The target is ribosomal-protein-alanine N-acetyltransferase from Eubacteriales.

Target sequence: MDQNSTGPEYEIRRMRAEDLPSVSALEKTCFTEPWSDATLRSILESRLDTLWVLLSPCTGTDPDSAADGRIGDASDNAPAPQIIGYLNYREIAGEGELDRVCVLPEYRGQRLGEKLLVVMLEYAKDRGVGDITLEVRAGNEPAKGLYEKYGFRTEGVRKNYYTHPTEDALIMWKHE

Starting minibinder sequence: MTEEELDYAVEIVRGLSERAYGGKNAREVTDEMLREVLDGMGIEDEEDREELLEIMREVNEEVRREFEAQ

Predicted starting complex, target first:
Amino acid sequence: MDQNSTGPEYEIRRMRAEDLPSVSALEKTCFTEPWSDATLRSILESRLDTLWVLLSPCTGTDPDSAADGRIGDASDNAPAPQIIGYLNYREIAGEGELDRVCVLPEYRGQRLGEKLLVVMLEYAKDRGVGDITLEVRAGNEPAKGLYEKYGFRTEGVRKNYYTHPTEDALIMWKHE
Amino acid sequence: MTEEELDYAVEIVRGLSERAYGGKNAREVTDEMLREVLDGMGIEDEEDREELLEIMREVNEEVRREFEAQ
């Protein structure tokens, strides 16, 4: 897979403390029951959790009408990229858990959630974690299909586990 | 221990328990797992560790009973 293509490049990196306000905003956008700022801080400080953020491409450098004079243009110091998604992965007792993943709605349809998932799976593999679990709404066919593509299988169903609306959860596992 | 530490520990154990009792091959949530959670959180004070461990055990039992009642 060529992650250094010439098209727009969405960077994925480990979350830093300065990202906390942006991730807090994503929580409120992506989830009906967002984690509190205090919970997010605890997660960031924990050795159990690993978080990655997904960054928009830098887009603040349009050439002006003098096209050939762009070198040394102040626009080379474009504003910092926007955090548009993130993933939280947790390890307990040698097992991995995918606890959160989201991408802002306006950025969906570009397989960015898949890119985050692949980063997590490579990290887990490098750490020797062979078993990874997650929960997903039973009706979320796109997410279920994505997880199945990467070797997750449904191993349990929790009736009426989710609310707003009431919905079953699938408990999915990937075993190596 | 802080309220933040308590909230985080409860969140972790509830999720851990739900996944442990909710799978096709249900398994126990052991004291060893709970101590690993405390280690990962960086809780070193023995009094805090024992207090959080007891709370985590209670959360685990609550979740287990909820699944058994179904």

All structures here, and all verdicts on whether a mutation helps, harms or preserves binding, are computed rather than measured.

Where does the E11->M mutant land relative to the starting design, given that E11, on the binder's first helix, hydrogen-bonds to the target's W35? Above it, in predicted binding. Methionine gives up that bond and rests against target T39 and I43, while binder R27 gains contact with target W173. A nonpolar side chain probably suits this face of the target's helix better than a charged one. This mutant becomes the running best.

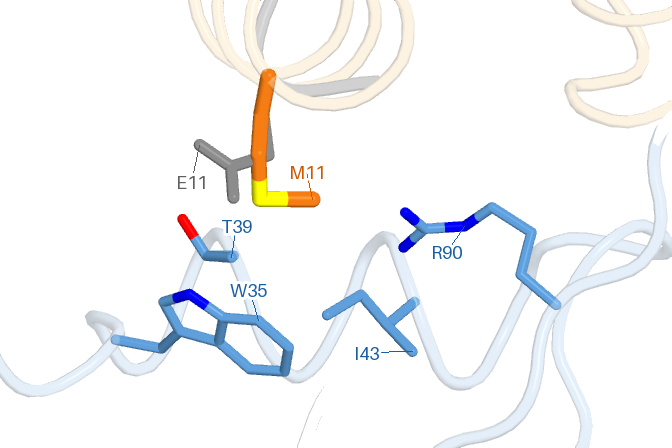
E11->M near target W35, T39, I43 and R90, with the old side chain gray, the new one orange and target residues blue. Dashes in these pictures mark polar contacts in a single prediction; some don't hold up in repeat predictions, and the text doesn't count them.

Binder R27, in a loop, forms a salt bridge with target E95 and leans on W173. Binder E36, on the second helix, touches target I92 and hydrogen-bonds to the backbone of A93. Following R27->H + E36->D, how does the binder compare with the running best? It is predicted to bind comparably. Histidine hydrogen-bonds to E95 and still meets W173, while the shorter aspartate keeps the backbone bond but loses I92. The surviving contacts may be enough. We keep neither mutation.

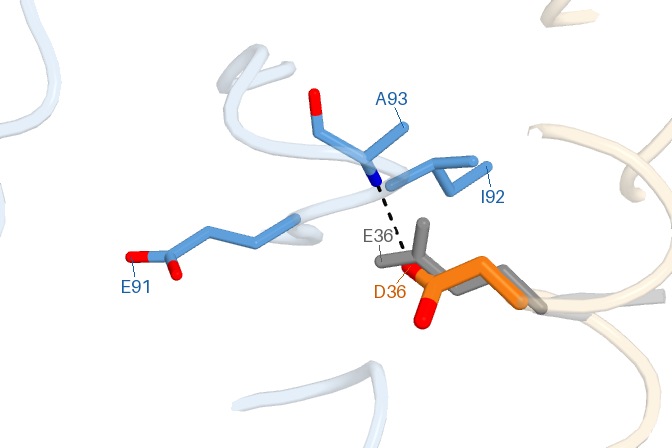
E36->D beside target E91, I92 and A93.

Early in the first helix, binder E4 lies against target A38. If we make E4->M, would you expect a stronger or weaker binder? Neither; the prediction is much as before. Methionine only grazes target A38 and S42, and binder R27 loses its contact with target W173. There seems to be little here for a greasy side chain to cover, and E4 stays.

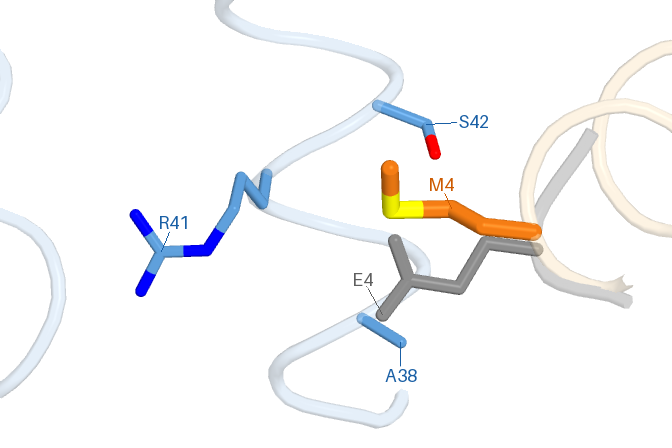
E4->M with target A38, R41 and S42.

On the second helix, the backbone of binder G40 hydrogen-bonds to the backbone of target R47. Is the G40->W mutant a stronger or weaker binder than the running best? Far weaker, by prediction. The mutant cannot be placed reliably on the target, so we have no new contacts to read. Presumably glycine lets the backbones approach so closely that a bulky ring has nowhere to go. We keep glycine.

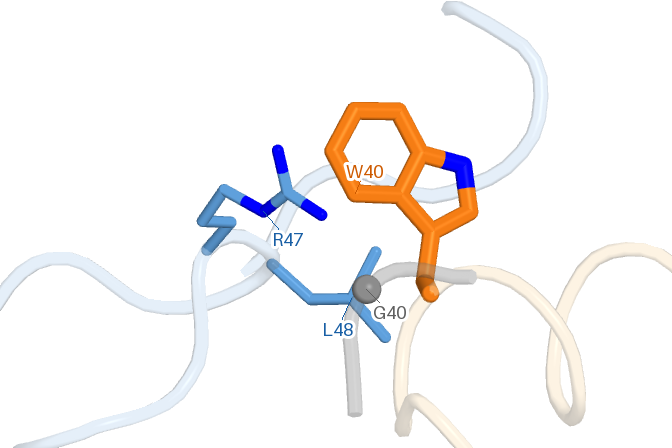
G40->W next to target R47 and L48.

Binder M11 sits against target T39 and I43. Where does M11->R land relative to the running best? Its computed binding falls below it. Arginine only brushes target W35 and T39, and the contact with I43 is gone. Both a negative and a positive residue have now done worse than methionine, which suggests that nonpolar packing is what counts here. M11 remains.

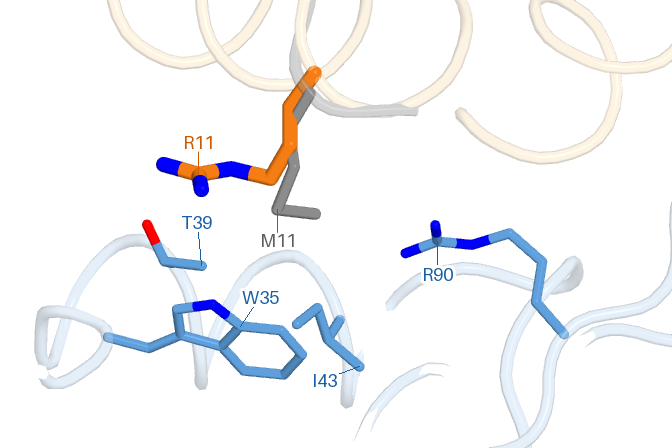
M11->R among target W35, T39, I43 and R90.

Return to binder R27, paired with target E95 and resting on W173. Following R27->H alone, how does binding compare with the running best? It is modelled as about the same. This time histidine scarcely reaches E95 and leaves W173, and binder E4 slips off target A38. The salt bridge apparently contributes little, though with nothing gained we retain R27.

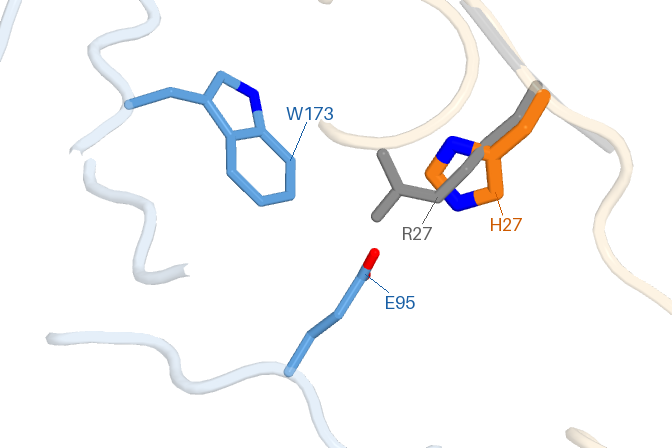
R27->H with target E95 and W173.

On the first helix, binder Y8 lies across target S42, I43 and S46 and hydrogen-bonds to S46 and D49. Binder E18 forms a salt bridge with target R158 and touches Y161, but sits near the like charge of E135. Would you call Y8->R + E18->R stronger or weaker? Neither; predicted binding is comparable.

R8 still contacts target S42 and I43, hydrogen-bonds to S42 and pairs with D49, although it nears the positive R90. R18 trades its old partners for a salt bridge with target E135. Meanwhile binder M11 loses target I43, and binder R19 loses target E135. Gains and losses may cancel, and neither mutation is carried forward.

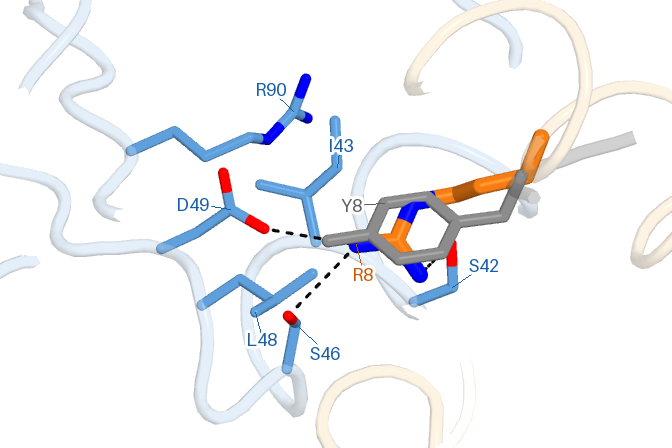
Y8->R amid target S42, I43, S46, D49 and R90.

Binder M11 therefore still covers target T39 and I43, and binder E18 still pairs with target R158, close to E135. Is M11->E + E18->Q stronger or weaker than the running best? Weaker, the prediction says. E11 finds a salt bridge with target R90 but gives up methionine's packing. Q18 hydrogen-bonds to target E135 and stays against R158 and Y161, without the salt bridge. Our earlier results make the loss of methionine a likely cause, though glutamine's share is unknown. We discard both.

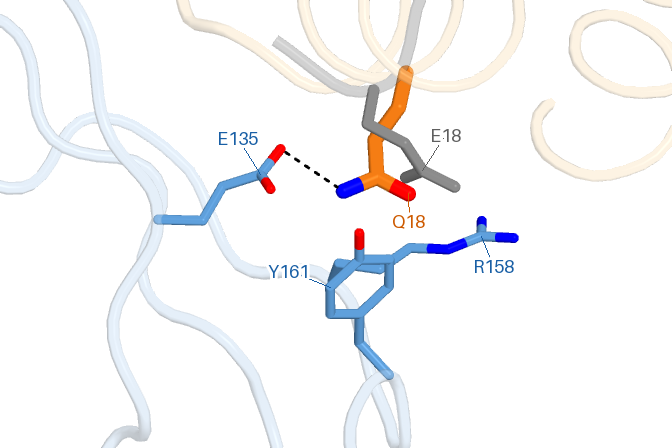
E18->Q beside target E135, R158 and Y161.

Recall that binder Y8 covers target S42, I43 and S46, with hydrogen bonds to S46 and D49. Where does Y8->E land relative to the running best? Far below it in modelled binding. Glutamate touches and hydrogen-bonds to S42 only, and it brings a negative charge close to D49. A new contact between binder I12 and target L48 does not compensate. Tyrosine and arginine both reach I43 and complement D49, and glutamate probably suffers for doing neither. Y8 stays.

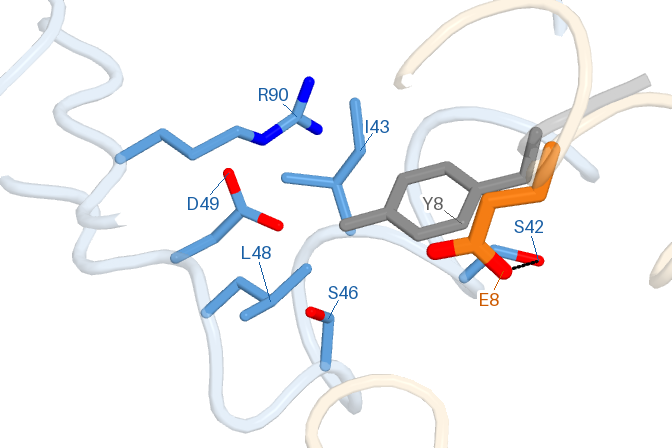
Y8->E amid target S42, I43, S46, D49 and R90.

Binder R19, on the first helix, contacts target E97, T133 and E135 and forms salt bridges with E97, D99 and E135. Following R19->S, how does the binder compare with the running best? It is predicted to bind better. Serine makes only glancing contact with target T133 and W173, and binder R27 comes off W173. The contacts do not explain this gain. Perhaps fitting arginine here and stripping away its water costs more than the salt bridges repay. The mutant is our new running best.

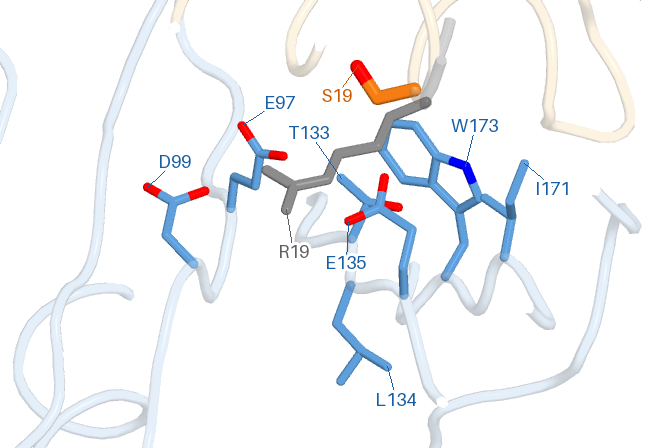
R19->S facing target E97, D99, T133, E135 and W173.

Binder E18 lies against target R158 and Y161, with a salt bridge to the former, while binder D39, on the second helix, hydrogen-bonds through its backbone to target R47. If we make E18->Y + D39->N, is the result stronger or weaker? Weaker, as computed. Tyrosine keeps the packing without the salt bridge, and asparagine keeps the backbone bond. Binder R14 no longer sits near target R158, but binder Q70 loses its hydrogen bonds to the target backbone at V157 and K159. The lost polar contacts may be responsible, though we cannot blame either mutation alone. Both are dropped.

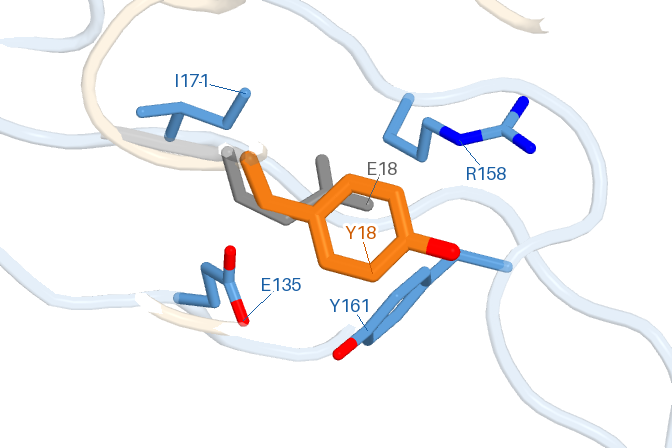
E18->Y with target E135, R158, Y161 and I171.

Binder G15, in the first helix, hardly reaches target E97. Is G15->R stronger or weaker than the running best? Neither; it is predicted to be about on par. Arginine lies along target E97 and E135 and forms salt bridges with D99 and E135. However, binder E18 is again close to target E135, and that repulsion may offset the gain. The running best is unchanged.

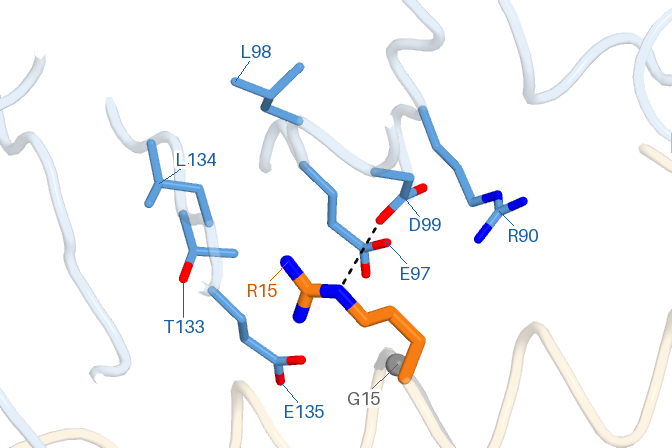
G15->R facing target R90, E97, D99, T133 and E135.

At the binder's tail, Q70 touches target K159 and hydrogen-bonds to the backbone of V157 and K159. Where does Q70->R land relative to the running best? Below it, by prediction. Arginine merely skims those residues, while binder E18 gains a hydrogen bond to target Y161 but nears E135. A neutral amide probably fits this backbone better than a positive group does, especially beside target R158 and K159. We keep Q70.

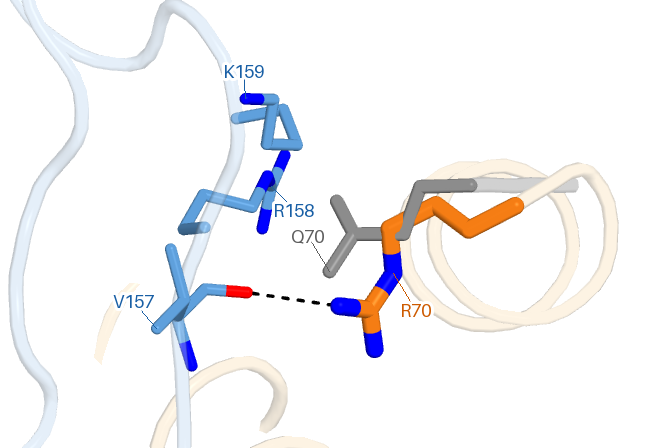
Q70->R alongside target V157, R158 and K159.

Binder R14, on the first helix, sits near the like charge of target R158, and its neighbour G15 just grazes target E97. Following R14->D + G15->R, how does the binder compare with the running best? Its predicted binding is better. D14 forms a salt bridge with R158, and R15 rests on target E97 while pairing with D99 and E135. Binder E18 gains contact with target I171, though it also approaches E135.

Since G15->R alone made little difference, turning repulsion into attraction at position 14 probably tips the balance. We cannot tell whether D14 would do as well without R15. Both mutations enter the running best.

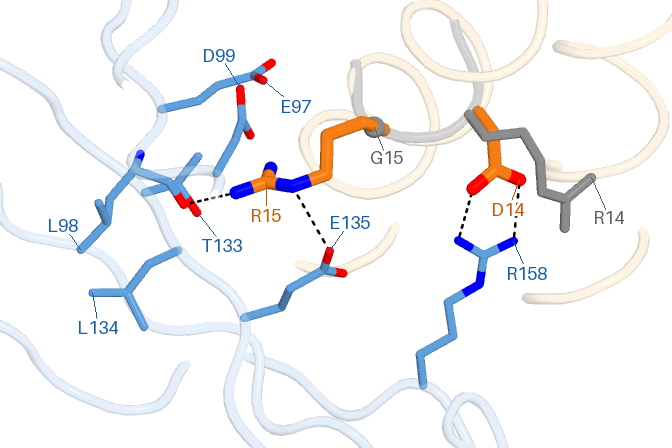
R14->D + G15->R with target E97, D99, E135 and R158.

Binder S19 now rests against target W173. If we make S19->H, would you expect stronger or weaker binding? Neither; the computed result is comparable. Histidine hydrogen-bonds to target E97 and contacts E97, T133 and W173, but binder R15 loses its packing against E97. The two side chains may be competing for the same surface. Serine stays.

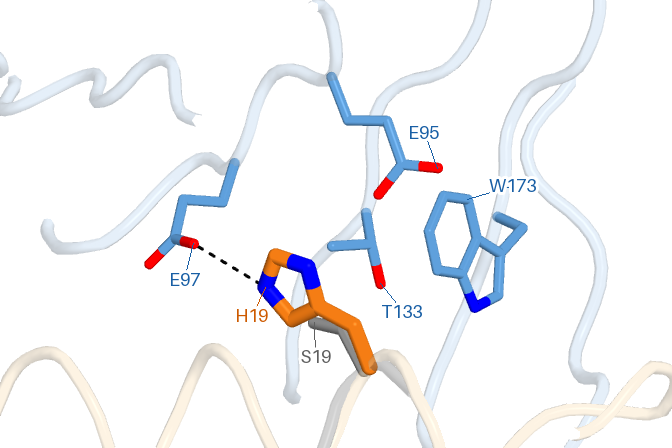
S19->H near target E95, E97, T133 and W173.

Binder N60, on the third helix, has no lasting contact with the target. Is N60->D stronger or weaker than the running best? Neither, with predicted binding about level. Aspartate finds no steady partner on the target either, so the added charge is probably too remote to matter. We leave N60 in place.

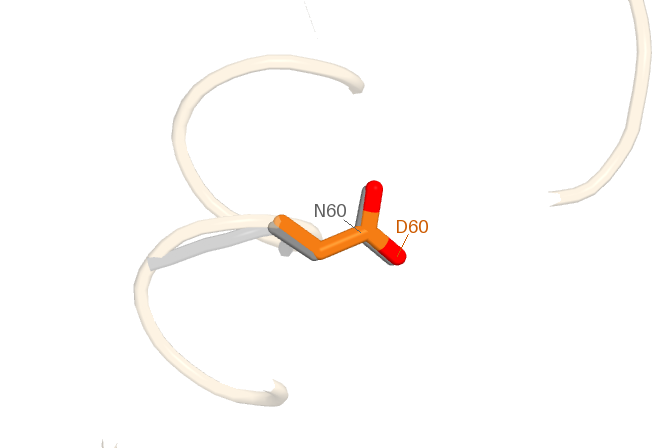
N60->D, with no target residue near enough to be drawn.

Binder I12, in the first helix, presses against target R90. Where does I12->Y land relative to the running best? Far below it in predicted binding. Tyrosine touches more of the target, reaching L48 and I92 as well as R90, while binder E18 comes against target E135 and near the negative E97. The added contacts at position 12 do not explain so large a drop; the ring may be too bulky and push the helix out of its preferred position. I12 stays.

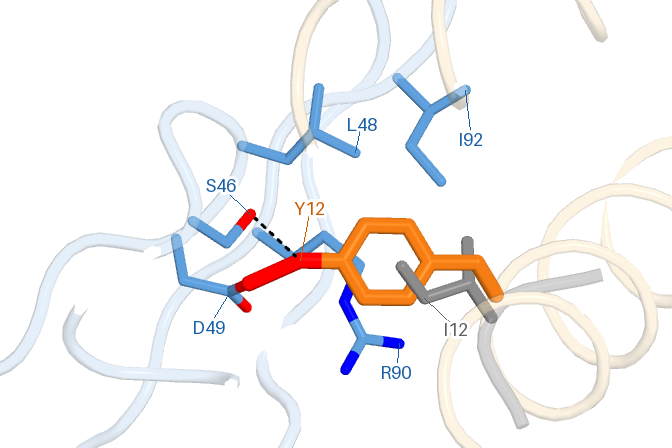
I12->Y among target S46, L48, D49, R90 and I92.

The best design overall carries E11->M + R14->D + G15->R + R19->S. It is predicted to bind far better than the starting design, and its interface is modelled with confidence.

Final sequence: MTEEELDYAVMIVDRLSESAYGGKNAREVTDEMLREVLDGMGIEDEEDREELLEIMREVNEEVRREFEAQ

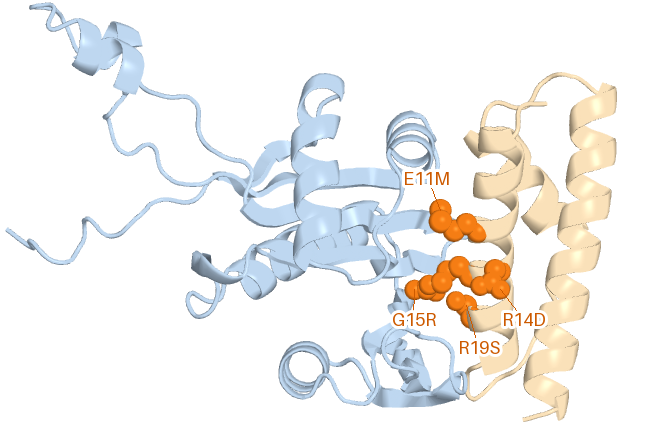
The whole final complex, with the target pale blue, the binder pale orange and side chains that differ from the start as orange spheres.

So what does this target want from a binder? The predictions favor an interface carried largely by the binder's first helix. Against the target's helix, they favor nonpolar methionine at binder position 11 and, at 8, a side chain such as tyrosine that covers target I43 and bonds to D49. A compact hydrophobic residue at 12 suits the space beside target R90. Further along, they favor an acid at 14 facing target R158, together with arginine at 15 reaching target D99 and E135. Glutamate at 18 also pairs with R158, though its own worth is never isolated. At 19, serine is preferred to arginine, and histidine does about as well as serine.

Elsewhere, the predictions favor keeping the bonds to the target's backbone, with glycine at binder position 40 and glutamine at 70. Binder positions 4, 27, 36 and 60 tolerate the mutations tried. The largest predicted losses come from bulky rings at 12 or 40 and an acid at 8, so avoid those first, and then a charge at 11 or arginine at 70. As positions 12 and 19 show, more contacts need not mean better predicted binding.